Substitutions in a nanobody designed against a DUF1292 domain-containing protein

Target, a DUF1292 domain-containing protein from Paenibacillaceae: MTFQYPQSAPKPASVLHEHFGREIELLTDDGVEQSYHIKQEFVWGDITYVALQSEAMKAEDEVEFMRVISEQDEIELESIVDEDEWEAVSEAYDDLQFVNDERP

Starting nanobody, numbered sequentially along the chain: QVQLVESGGALVQPGGSLRLSCAASGRTDGVWQMRWYRQAPGKEREWVAYIELSTGSTLYEDSVKGRFTISRDDARNTVYLQMNSLKPEDTAVYYCAAIESRGYRIRTYWGQGTQVTVSS

Predicted complex (target, then binder):
Amino acid sequence: MTFQYPQSAPKPASVLHEHFGREIELLTDDGVEQSYHIKQEFVWGDITYVALQSEAMKAEDEVEFMRVISEQDEIELESIVDEDEWEAVSEAYDDLQFVNDERP
Amino acid sequence: QVQLVESGGALVQPGGSLRLSCAASGRTDGVWQMRWYRQAPGKEREWVAYIELSTGSTLYEDSVKGRFTISRDDARNTVYLQMNSLKPEDTAVYYCAAIESRGYRIRTYWGQGTQVTVSS
């Protein structure tokens, strides 16, 4: 159990959106290009998270959560393998969609 | 490595038109998008338009929809930005970028920029 809940509230972010717009293209492990809609970005603790949704995921009402690592001109997305972290991030995402939809 | 050279920036009157060009070289196999960004004085760089090279899909930032068109000439490895109905708020340095996606890594390669000034 390495995940610990941050003490601060999650805060909306726009790093990927400002850089890529509303969609991002990734090359899957099968070598297939896949488009994802960027549903929400947020910073929670010192970690940036993103919620991504492909068309297939939309049909199943699903979202994928990933950590965003940004250095210079490179962005890497990291899977969230810790189940407690994934659930916490999913809950934070839900809260941001409905309660805190105001932007500065 | 990937090299991008923009051209076409100029001083133009409001309501005028310009076409920017971005010649690209050195791209390898993979998933690539070509994009235009702009940076106005005192502001952060923002995306303007993109084209996904494998599908031809395009998308535009809301403030330029209907006025700007991104297009490509694959034989010349060149991407264009046609800018019509230019407004003073379009004044910025315009950057071409190539974005490579390799699994979960996304790398951005930048051009040097070309200045567009819309002023009466």

All structures and binding outcomes were predictions drawn from modelled interfaces, not measurements.

1. The T108->E change seemed to hurt predicted binding relative to the starting design, which remained the template (the best design so far). T108, in the binder's CDR3, had packed against and hydrogen-bonded to target H19, while its backbone paired with target D73. The mutant could not be placed reliably on the target, perhaps because a long side chain fitted poorly where the compact threonine had been.

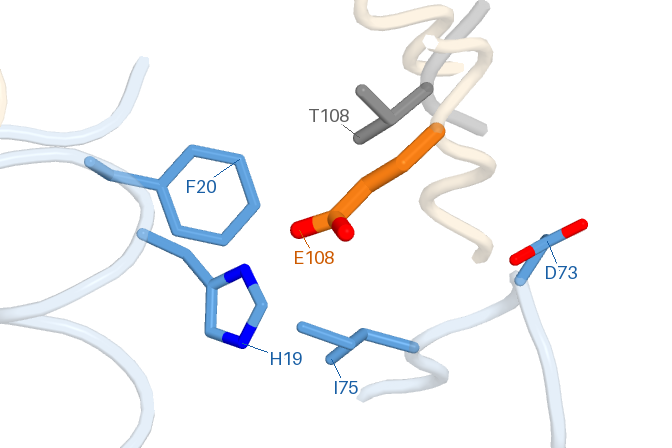
T108->E beside target H19, F20, D73 and I75, with the old side chain gray, the new one orange and target residues blue. In every panel, a dashed line is a polar contact in that particular model; some don't hold up in repeat predictions, and the text doesn't count them.

2. Predicted binding after T108->Q was reduced. The model again gave no dependable pose. Because glutamine resembles glutamate but is neutral, charge alone was unlikely to explain both results; added length or loss of the threonine's contact with target H19 fitted both.

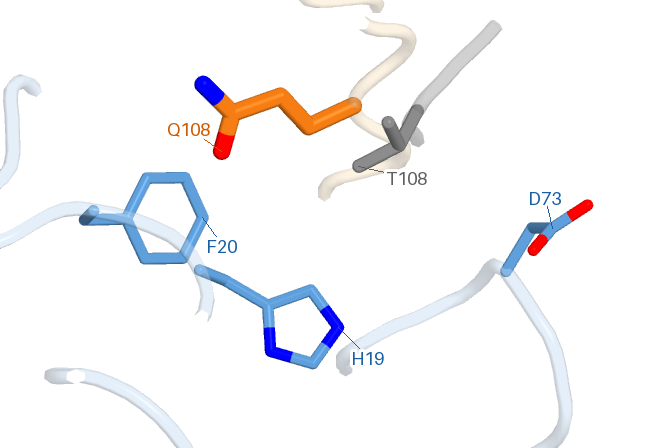
T108->Q beside target H19, F20 and D73.

3. Once Q33->H + Y104->F was introduced, the modelled interaction weakened. In the template, Q33 of CDR1 only grazed target E25, whereas Y104 of CDR3 lay against target M66 and L77 and paired with the L77 backbone. The mutant's placement was uncertain, and the effects of adding the imidazole and removing the tyrosine hydroxyl could not be separated.

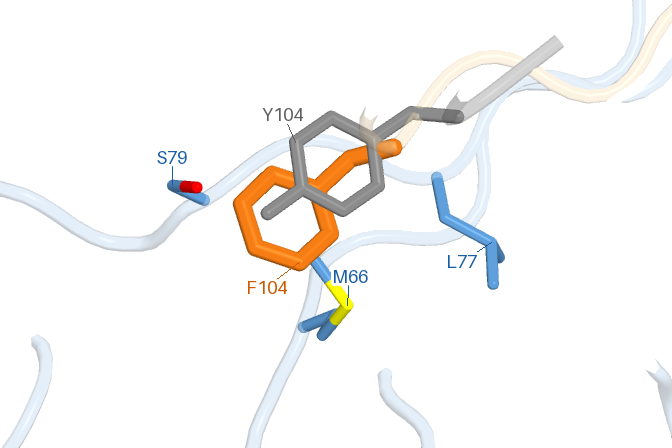
Y104->F with target M66, L77 and S79.

4. Under I99->Y + G103->A, computed binding was worse. Within CDR3, I99 had rested on target F20, and G103 had brushed target L26 and L27. Both substitutions added bulk, and alanine also restricts a backbone more than glycine does, but no reliable complex emerged and neither could be singled out.

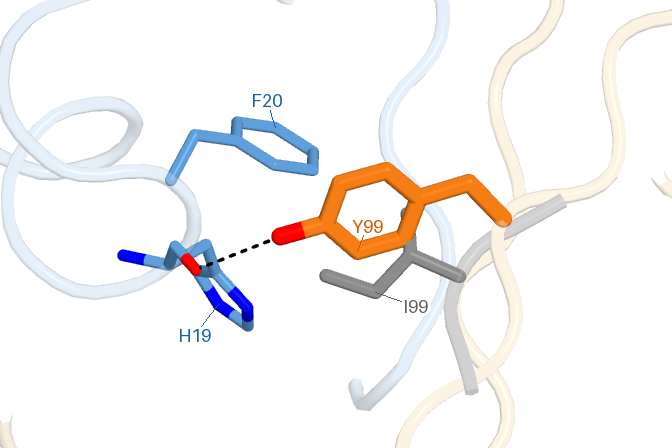
I99->Y with target H19 and F20.

5. The S54->R mutant's predicted affinity was higher than the template's. S54, in CDR2, had hydrogen-bonded to target E33; arginine formed salt bridges with target E25 and E33 and packed along E25. A long, positive side chain plausibly suited these acidic strand residues. Elsewhere, binder W32 gained packing against target F20, I24 and E25, while binder V31 left target L27 and E33 and binder R35 lost its hydrogen bond to the target F20 backbone. This mutant became the template.

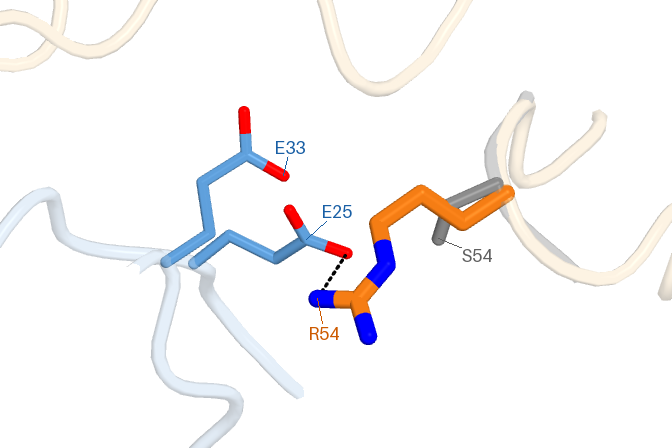
S54->R with target E25 and E33, the old binder superposed on the new pose.

6. For W32->K, the model indicated greatly impaired binding. The CDR1 tryptophan had covered target F20, I24 and E25, and with lysine no credible pose was found. A narrow, charged side chain probably could not replace the broad indole on this largely hydrophobic patch.

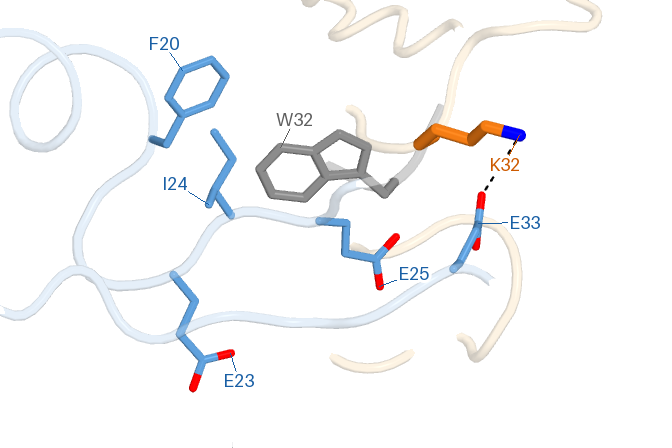
W32->K amid target F20, E23, I24, E25 and E33.

7. The Y50->T change appeared to hurt modelled binding. Y50, in CDR2, had lain against target G21, whereas threonine made no lasting contact. Glycine leaves the backbone of this target loop exposed, and reaching it presumably required a side chain as large as the aromatic ring.

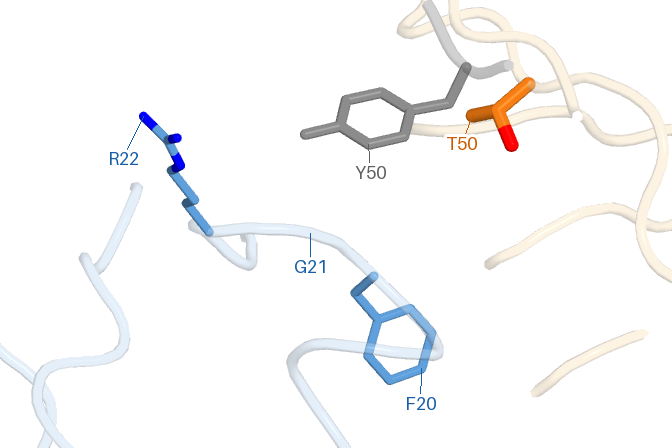
Y50->T near target F20, G21 and R22.

8. Computed binding after I99->Y alone was reduced. Tyrosine kept the isoleucine's contact with target F20, and also packed against target H19 and hydrogen-bonded to its backbone. Binder R35 regained its bond to the target F20 backbone, but binder Q33 lost its own, and binder Y50 and R54 stopped packing against target G21 and E25, respectively. The larger ring may have gained its contacts by displacing other parts of the interface.

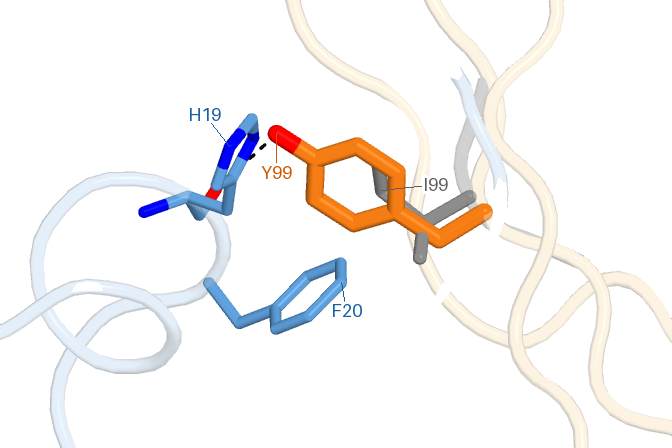
I99->Y beside target H19 and F20.

9. Once S101->N was introduced, the predicted interaction weakened sharply. S101, in CDR3, had hydrogen-bonded to the backbone of target E25, and the mutant had no trustworthy pose. Asparagine can also form hydrogen bonds, so the result suggested that space or geometry beside the target strand favored serine's small hydroxyl.

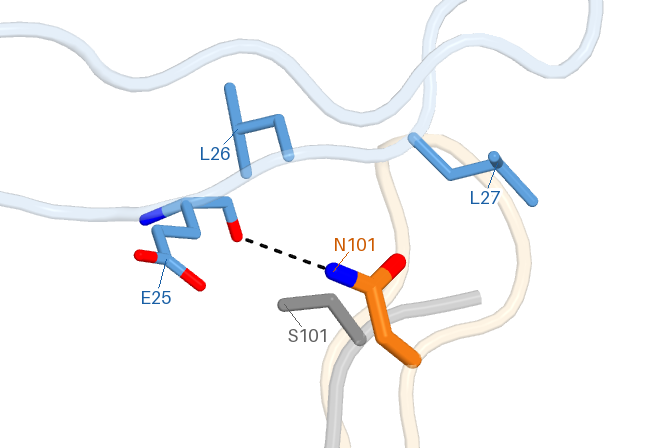
S101->N alongside target E25, L26 and L27.

10. Under E100->Q, predicted binding was better. Neither residue at this CDR3 position touched the target consistently, and binder R54 lost its packing against target E25, so the contacts did not explain the gain. Removing a negative charge may have eased long-range repulsion from the acidic target. The template now carried S54->R + E100->Q.

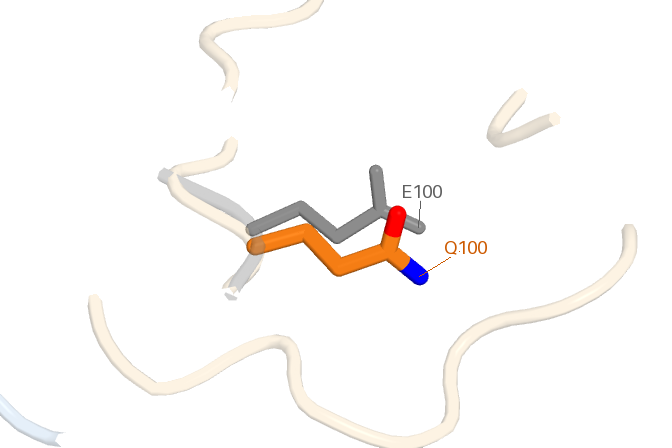
E100->Q, with no target residue close enough to be drawn.

11. The S101->N + R107->S mutant's expected affinity was far lower than the template's. Binder S101 had still bonded to the target E25 backbone, while R107 of CDR3 only skimmed target D73 and E74. The model could not settle on a complex. S101->N had been very damaging alone and could account for the result, leaving the effect of R107->S unknown.

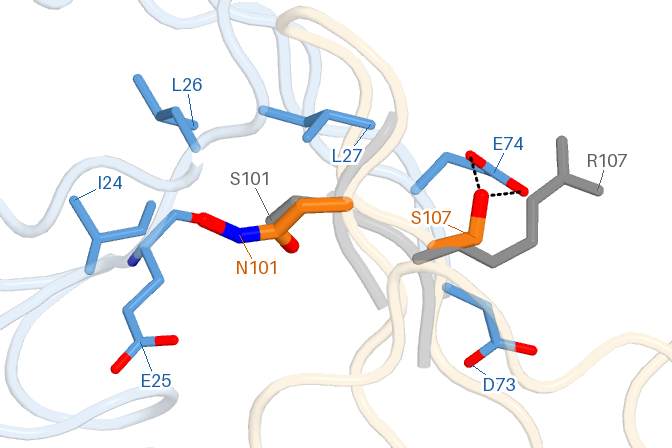
S101->N + R107->S with target I24, E25, L26, L27, D73 and E74.

12. For S101->R + I106->K, the model returned impaired binding. In the template, I106 of CDR3 nestled against target F20, I24 and L26 and paired with the target I75 backbone. The mutant adopted a different pose. Binder R101 met target E83 and W86 instead of E25, while binder K106 lay against target V63, F65 and W86, hydrogen-bonded to V63 and S90, and formed a salt bridge with D94. The original site probably could not accommodate one or both of these long, charged side chains.

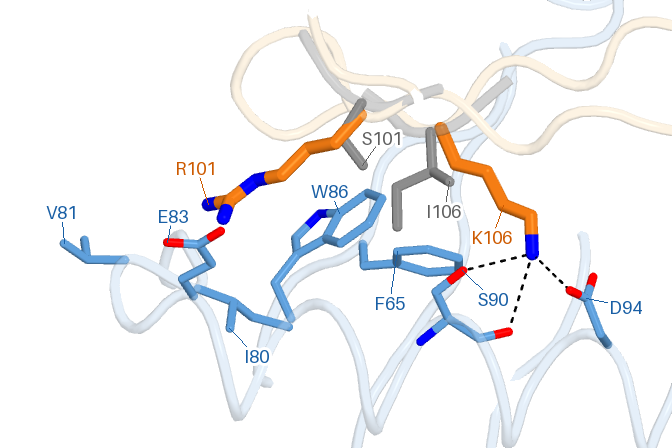
S101->R + I106->K with target F65, E83, W86, S90 and D94, the old binder superposed on the new pose.

13. The R54->L + S101->T change seemed to hurt predicted binding severely. Leucine gave up the arginine's salt bridge to target E25 and scarcely reached that residue. Threonine retained the serine's hydrogen bond to the E25 backbone and added packing against target E25 and L26. The lost charge pairing, crowding by the added methyl group, or both could have been responsible.

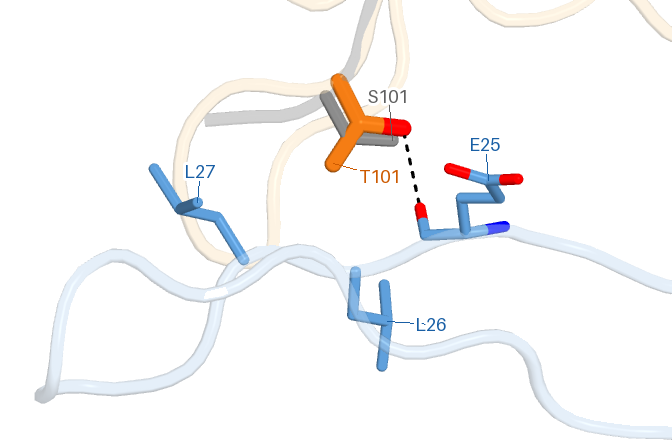
S101->T alongside target E25, L26 and L27.

14. Modelled binding after Y50->D was greatly reduced. Like threonine, aspartate did not maintain the tyrosine's contact with target G21, and binder Q33 also lost its hydrogen bond to the target F20 backbone. Loss of the ring plausibly harmed both mutants, with negative charge near an acidic target perhaps adding to the cost here.

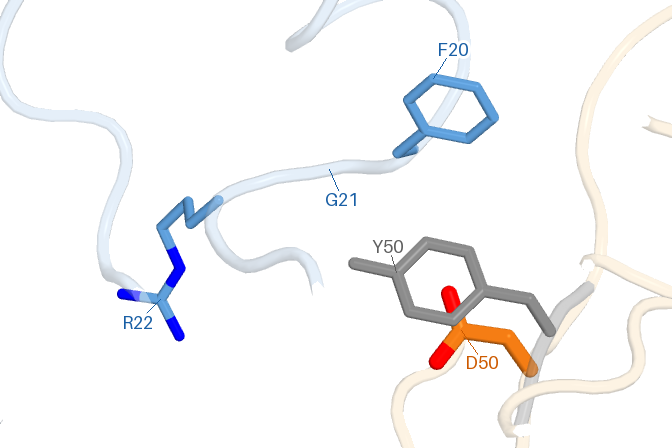
Y50->D near target F20, G21 and R22.

15. Once S57->E + I99->A was introduced, the computed interaction strengthened. S57, in CDR2, had made no persistent contact, and glutamate placed a like charge near target E23. Alanine still packed against target F20, as isoleucine had. These contacts did not explain the gain. A preference for less bulk at binder position 99 would agree with the tyrosine results, but neither substitution was tested alone. Both entered the template.

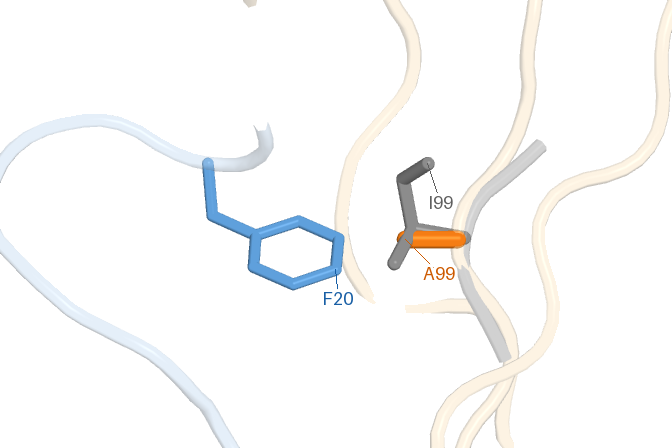
I99->A beside target F20.

16. Under R102->S, predicted binding was essentially unaffected. Arginine and serine at this CDR3 position each made only glancing contact with target L27, suggesting that the side chain contributed little. The template kept R102.

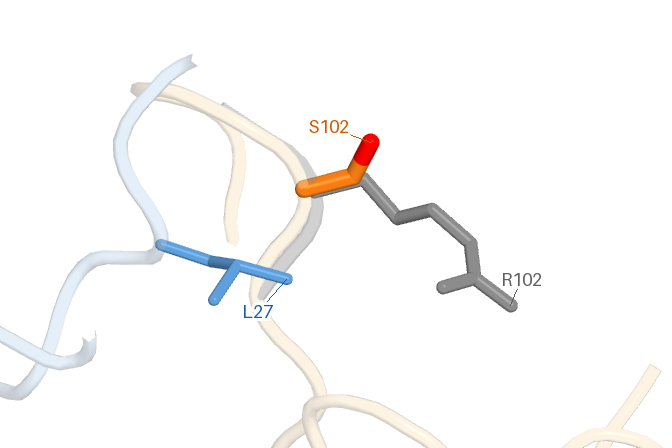
R102->S beside target L27.

The best design was mutant 15, which carried S54->R + S57->E + I99->A + E100->Q. Its predicted binding was far better than that of the starting design, although its modelled interface was only moderately confident.

Final sequence: QVQLVESGGALVQPGGSLRLSCAASGRTDGVWQMRWYRQAPGKEREWVAYIELRTGETLYEDSVKGRFTISRDDARNTVYLQMNSLKPEDTAVYYCAAAQSRGYRIRTYWGQGTQVTVSS

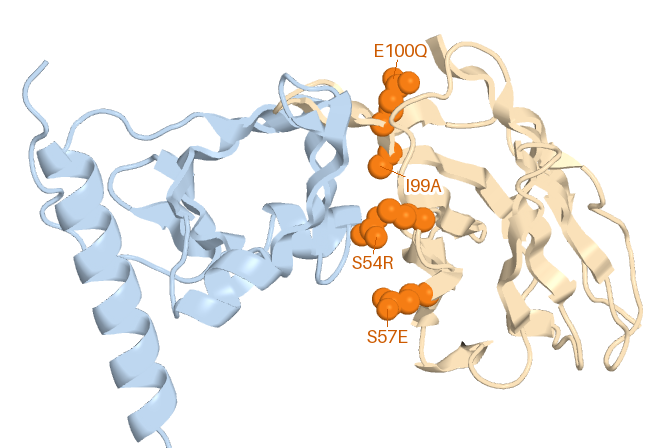
The final complex, with the target pale blue, the binder pale orange and side chains that differ from the start as orange spheres.

Overall, the predictions favored a binder that covered the hydrophobic patch of target F20, I24 and L26 and hydrogen-bonded to the neighboring backbone. Binder W32 and I106 supplied aromatic and aliphatic packing on the patch, Y50 laid its ring against target G21, and Y104 met target L26, M66 and L77. The backbones of binder G103, Y104, I106 and T108 paired with target L27, L77, I75 and D73, respectively. Arginines complemented the surrounding acids, with binder R54 bridging to target E25 and binder R105, which was never varied, to target E74 and E76.

Elsewhere on the binder, the predictions favored serine at 101, threonine at 108, neutral glutamine over glutamate at 100 and, less certainly, a small nonpolar residue at 99. They disfavored removing the rings at 32 and 50, lengthening the side chains at 101 and 108, and placing tyrosine at 99. Charge alone was an incomplete guide on this acidic target: the best design tolerated glutamate at 57, whereas positive side chains introduced together at 101 and 106 shifted the pose and weakened predicted binding.